The target is a thioesterase domain-containing protein from Alphaproteobacteria.

Target sequence: MPSWGNILKRIEKGEMEKAPPHVTALNLYAGKLTVLEPGRIRYDWPVDPAYMNPVAVFGGYLATLADQTCSFALMTMLKDDQNFTTVDLQMHFFRPVTEGVLACEGHVLNVSKTQAYVEAVFTNGDGKLALKARAVERIIPA

Starting binder sequence: MSFDEVLKKVSEEDDEDKAFALLARYKDENFDKLTQMQKRFANMLLELIAGGNLEHVKEFLKKR

All structures and binding outcomes here are computed predictions, not measurements.

The first variant carries Leu48→Met, and its predicted effect on target engagement is an improvement over the starting binder. Leu48, in the binder's third helix, rests against target Leu33. Methionine keeps that contact and also reaches target Leu36, so a longer, flexible nonpolar side chain seems to suit this hydrophobic patch. The variant becomes the parent sequence, on which further swaps are made.

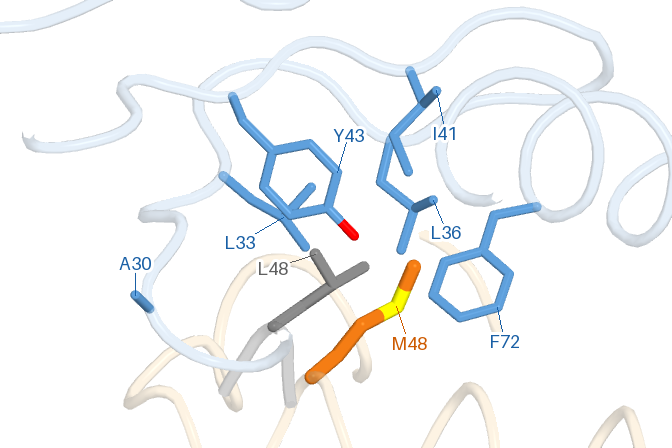
Leu48→Met near target Leu33, Leu36 and Phe72, with the old side chain gray, the new one orange and target residues blue. Only one of the repeated predictions is pictured each time, with dashes for its possible hydrogen bonds; some don't hold up in repeat predictions, and the text doesn't count them.

In terms of predicted binding, Ala21→Lys + His56→Ile is a gain over the parent sequence. In the second helix, Lys21 forms a salt bridge with target Glu15, where alanine had no steady partner. In the fourth, His56 meets only target Leu33 and Thr34, whereas the branched, nonpolar isoleucine extends along that strand to Val35 and Leu36. Binder Met48 also picks up target Phe72. Either swap could be responsible, and both are carried forward.

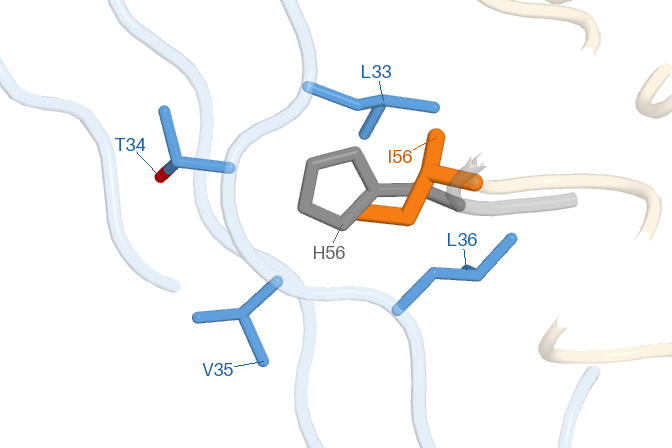
His56→Ile beside target Leu33, Thr34, Val35 and Leu36.

Once Met48→Gln + Phe60→Tyr is introduced, the modeled interaction weakens sharply. Gln48 retains target Leu33 but loses Leu36 and Phe72. Tyr60, in the fourth helix, keeps phenylalanine's contacts with target Leu36, Glu37 and Thr76 and adds Pro38. The lost contacts point toward the polar glutamine, though a cost from tyrosine's hydroxyl cannot be excluded.

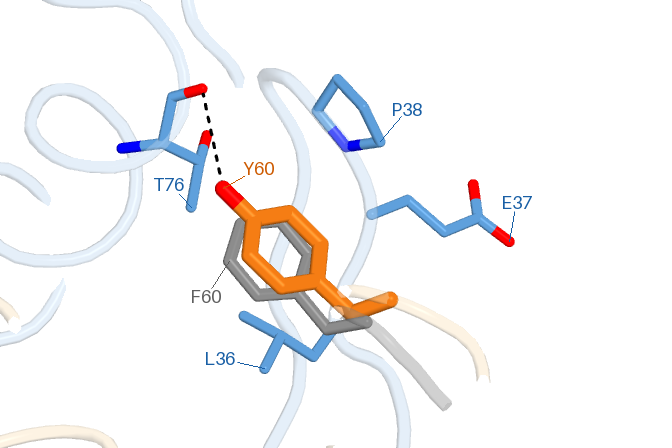
Phe60→Tyr among target Leu36, Glu37, Pro38 and Thr76.

When Asn43→His + Glu47→Asp is modeled in the third helix, the complex is strongly destabilized. His43 adds target Ala19 to asparagine's contact with Pro20. Glu47 lies against target Val23, Leu28 and Phe72 and hydrogen-bonds to Gln68, while aspartate, one carbon shorter, loses that bond and only grazes the others. Insufficient reach is a plausible cause, although the swaps are not separated.

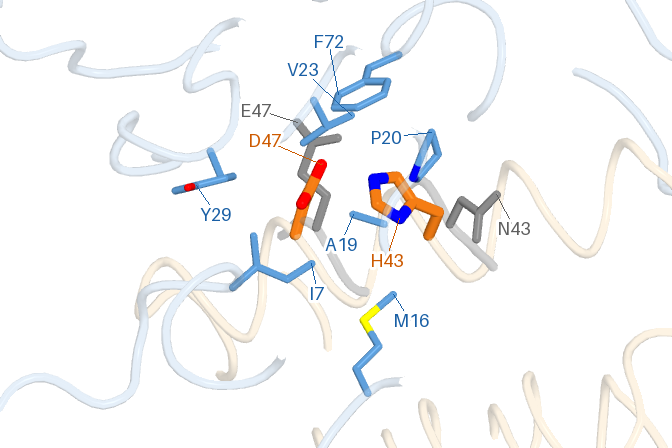
Asn43→His + Glu47→Asp with target Ala19, Pro20, Val23 and Phe72.

The predicted effect of Asn53→Tyr is a large drop in engagement. Asn53, in the fourth helix, hydrogen-bonds to the backbone of target Gly31 and Leu33. Tyrosine leans against target Lys32 and Leu33 but makes neither bond, and binder residues 47, 48 and 56 each lose a contact. The small amide probably anchors this region in a way a bulky ring cannot.

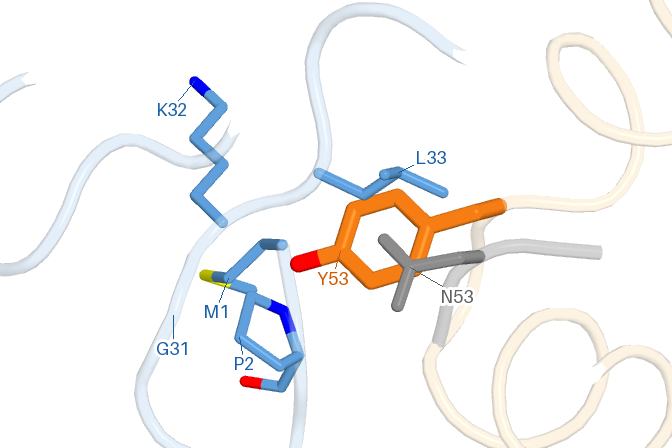
Asn53→Tyr next to target Gly31, Lys32 and Leu33.

For predicted binding, Arg40→Leu is a long step backward. From the third helix, Arg40 hydrogen-bonds to target Asn83 and the backbone of Phe84, and also lies against Phe84. Leucine, shorter and without side-chain donors, merely brushes target Met75 and Asn83. This site appears to need both length and hydrogen bonding.

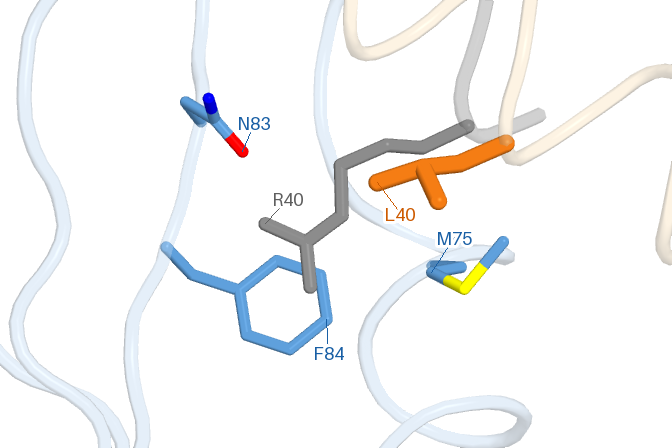
Arg40→Leu near target Met75, Asn83 and Phe84.

With Glu16→Arg + Lys21→His in the second helix, the predicted interaction persists essentially unaltered. Glu16 gives up a salt bridge to target Arg10 and Lys21 one to target Glu15, and their replacements hardly reach the target. These charge pairs seem dispensable, which suggests that Ile56 supplied more of the earlier gain than Lys21. The parent sequence stays as it is.

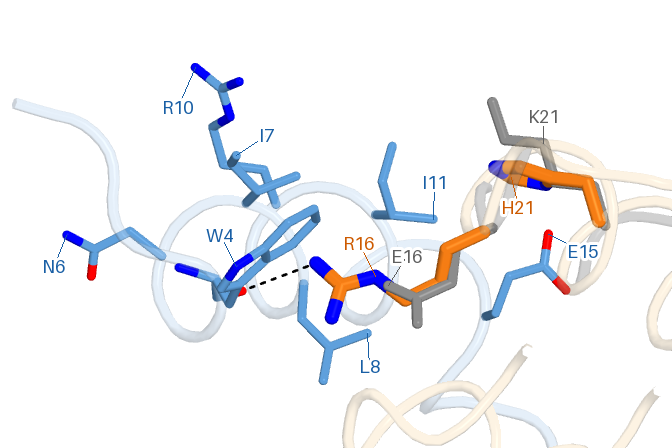
Glu16→Arg + Lys21→His near target Ile7, Arg10, Ile11 and Glu15.

Modeling Phe31→Ala leaves the complex about as stable as before. Neither side chain at this second-helix position has a steady target contact, so the ring probably contributes little to the interface. The swap is not kept.

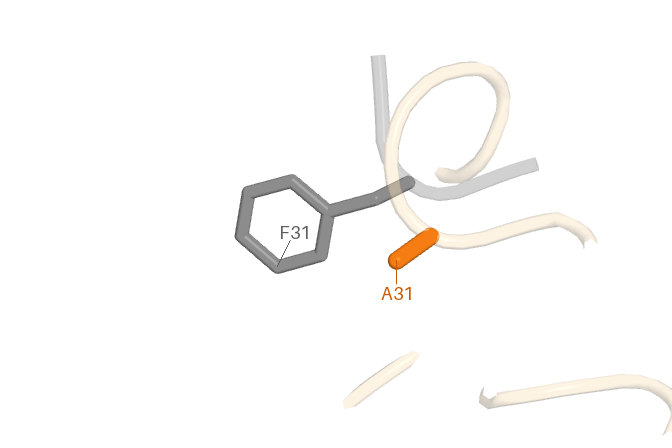
Phe31→Ala, with no target residue close enough to be drawn.

Under Phe60→Val, predicted engagement falls steeply. Valine still meets target Leu36 and Glu37 but no longer reaches Thr76. Hydrophobicity alone seems insufficient here, with the larger ring needed to span from the target's strand to its helix.

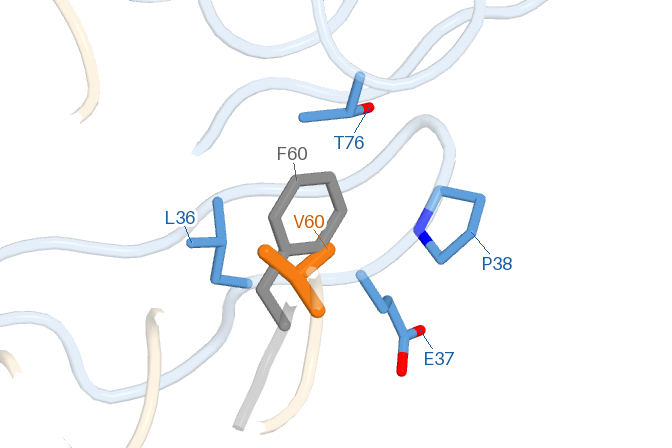
Phe60→Val facing target Leu36, Glu37, Pro38 and Thr76.

In terms of predicted binding, Phe3→Ala is neither a gain nor a loss. Phe3, in the first helix, only skims target Asp80, and alanine has no steady contact. Salt bridges from binder Asp17 to target Arg10 and binder Arg64 to target Asp80 also disappear, again suggesting that such pairs matter little. The parent sequence is retained.

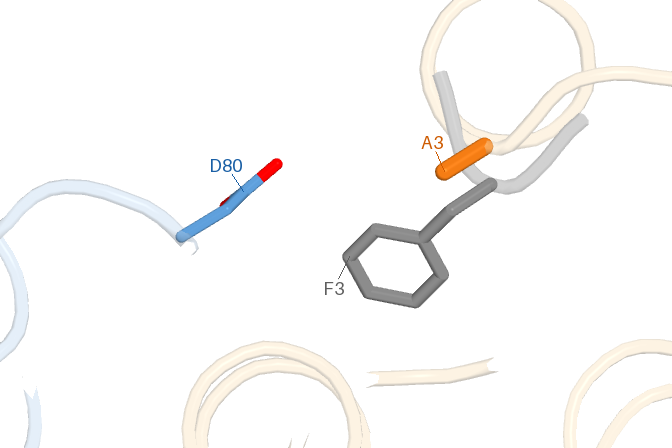
Phe3→Ala near target Asp80.

Once Asp28→Glu + Ile56→His is introduced, the predicted interaction weakens. Glu28, in the second helix, loses aspartate's salt bridge to target Lys18. The restored His56 hydrogen-bonds to the backbone of target Thr34 but gives up Val35 and Leu36. This agrees with a preference for nonpolar coverage of the strand, though Glu28 may share the cost.

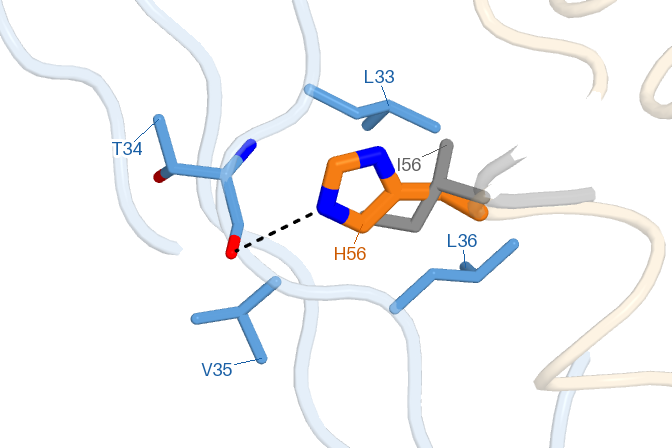
Ile56→His along target Leu33, Thr34, Val35 and Leu36.

When Phe3→Met + Phe20→Lys is modeled, the complex is destabilized. Met3 has no steady target contact, and Lys20, in the second helix, loses phenylalanine's contact with target Glu15 without forming a salt bridge. Since position 3 tolerates alanine, losing the ring at 20 is the likelier cause.

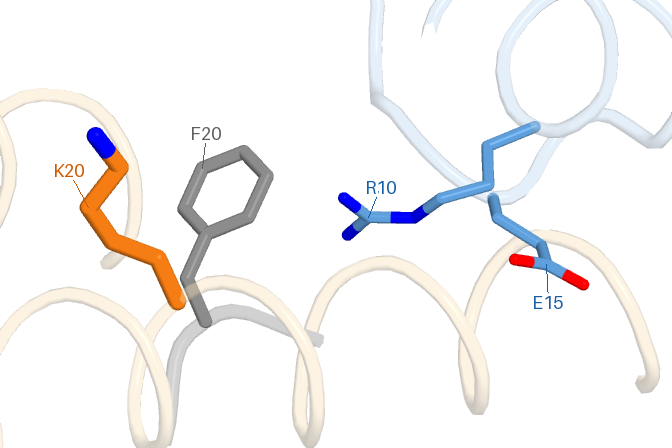
Phe20→Lys near target Arg10 and Glu15.

With Lys27→Arg, predicted engagement is comparable to that of the parent sequence, which stays in place. This second-helix position remains positive and peripheral, with lysine just grazing target Lys18 and arginine just grazing target Met16 and Glu17.

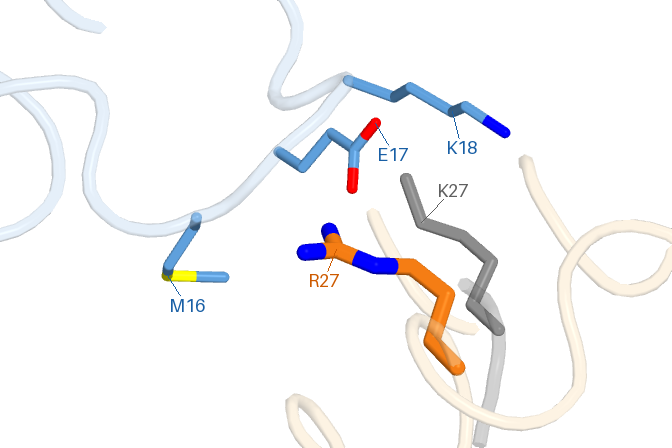
Lys27→Arg beside target Met16, Glu17 and Lys18.

For predicted binding, Glu47→Gln is an improvement. Glutamine preserves the contacts with target Val23, Leu28 and Phe72 and the hydrogen bond to Gln68, then adds contact with Tyr29 and a hydrogen bond to the Leu28 backbone. The amide has glutamate's reach but can donate to a backbone carbonyl, and it probably benefits from carrying no charge into largely nonpolar surroundings. This variant becomes the parent sequence.

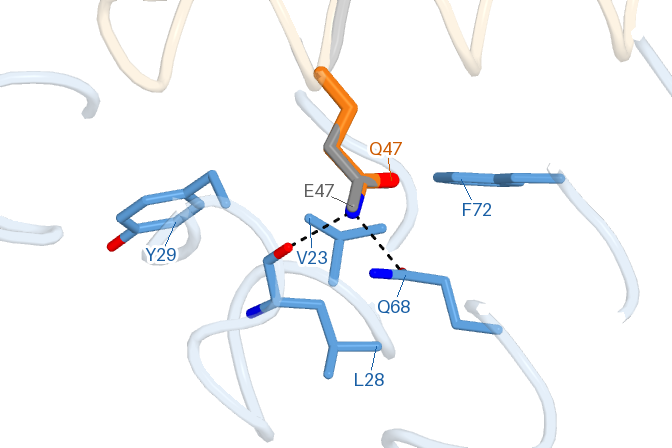
Glu47→Gln among target Val23, Leu28, Tyr29, Gln68 and Phe72.

Once Gln47→Ile + Gly51→Phe is in place, the modeled interaction becomes much weaker. Ile47 keeps target Val23 and Tyr29 but loses Leu28, Phe72 and both hydrogen bonds. Phe51, in the third helix, meets target Ser3, Trp4, Asn6 and Tyr29, where glycine made only glancing contact, while binder Gly52 loses its backbone hydrogen bond to target Lys32. The missing amide, crowding by the ring, or both could be responsible.

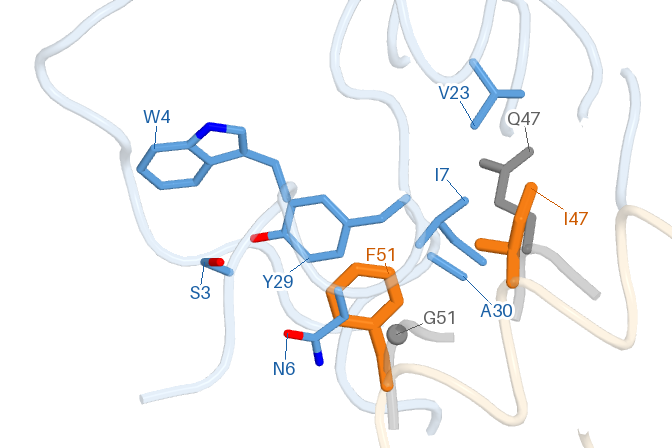
Gln47→Ile + Gly51→Phe with target Ser3, Trp4, Asn6, Val23 and Tyr29.

Modeling Glu16→Asp + Met44→Gln greatly destabilizes the complex. Glu16 has no steady contact in this parent sequence, and Asp16 touches target Pro2. Gln44, in the third helix, meets target Phe72 and Met75 just as methionine does, so lost contacts do not explain the result. Burying a polar amide against those hydrophobic residues is a plausible cost, though it is not tested alone.

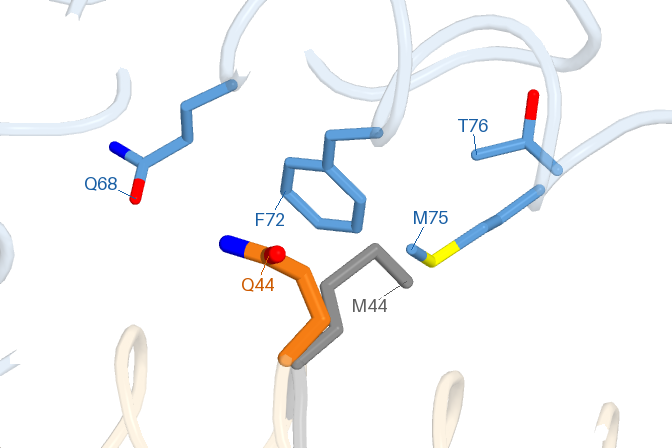
Met44→Gln against target Gln68, Phe72, Met75 and Thr76.

The predicted effect of Met48→Glu is a severe reduction in engagement. Glutamate keeps target Leu33 and hydrogen-bonds to Tyr43 but loses Leu36 and Phe72, as glutamine did. The new bond apparently cannot repay the cost of placing a charge in this hydrophobic patch.

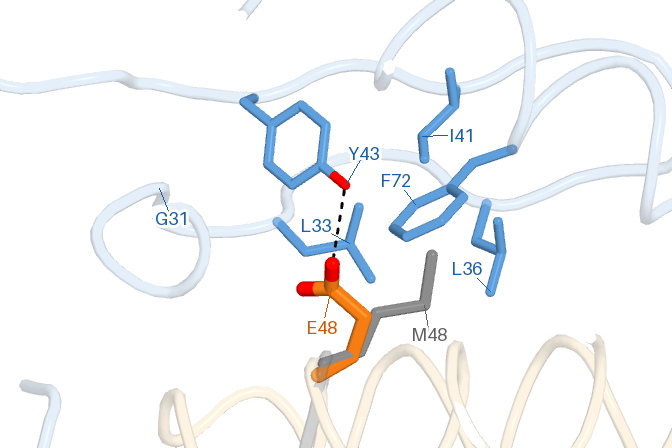
Met48→Glu among target Leu33, Leu36, Tyr43 and Phe72.

The best design overall carries Ala21→Lys + Glu47→Gln + Leu48→Met + His56→Ile. It is predicted to bind far better than the starting binder, and its interface is modeled with confidence.

Final binder sequence: MSFDEVLKKVSEEDDEDKAFKLLARYKDENFDKLTQMQKRFANMLLQMIAGGNLEIVKEFLKKR

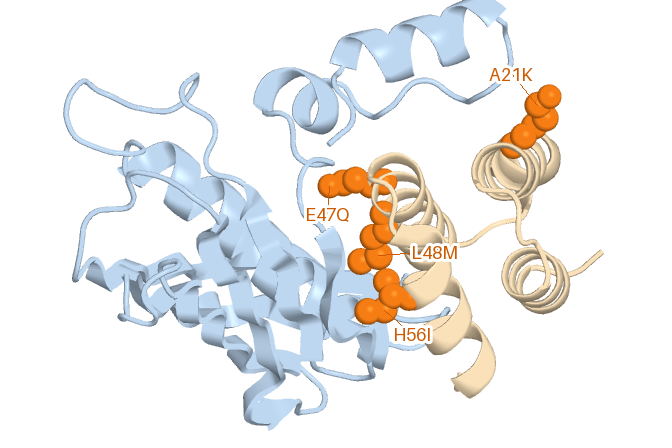
The final complex, with the target pale blue, the binder pale orange and side chains that differ from the start as orange spheres.

The predictions favor an interface carried by the binder's third and fourth helices. Its hydrophobic center calls for a long, flexible side chain at 48 against target Leu33, Leu36 and Phe72, and a large ring at 60 that reaches target Thr76. Evidence from paired swaps also supports isoleucine at 56 along target Leu33 to Leu36, methionine at 44 against target Phe72 and Met75, and phenylalanine at 20.

Around that center, the predictions favor polar side chains that reach the target's backbone: Arg40 to target Phe84, Gln47 to target Leu28, and Asn53 to target Gly31 and Leu33. They argue against trading these hydrogen bonds for nonpolar bulk, shortening the side chains at 40, 47 or 60, and putting polar groups at 48 or, less certainly, 44. Binder positions 3, 27 and 31 tolerate the swaps tried, and peripheral salt bridges appear to add little to predicted binding.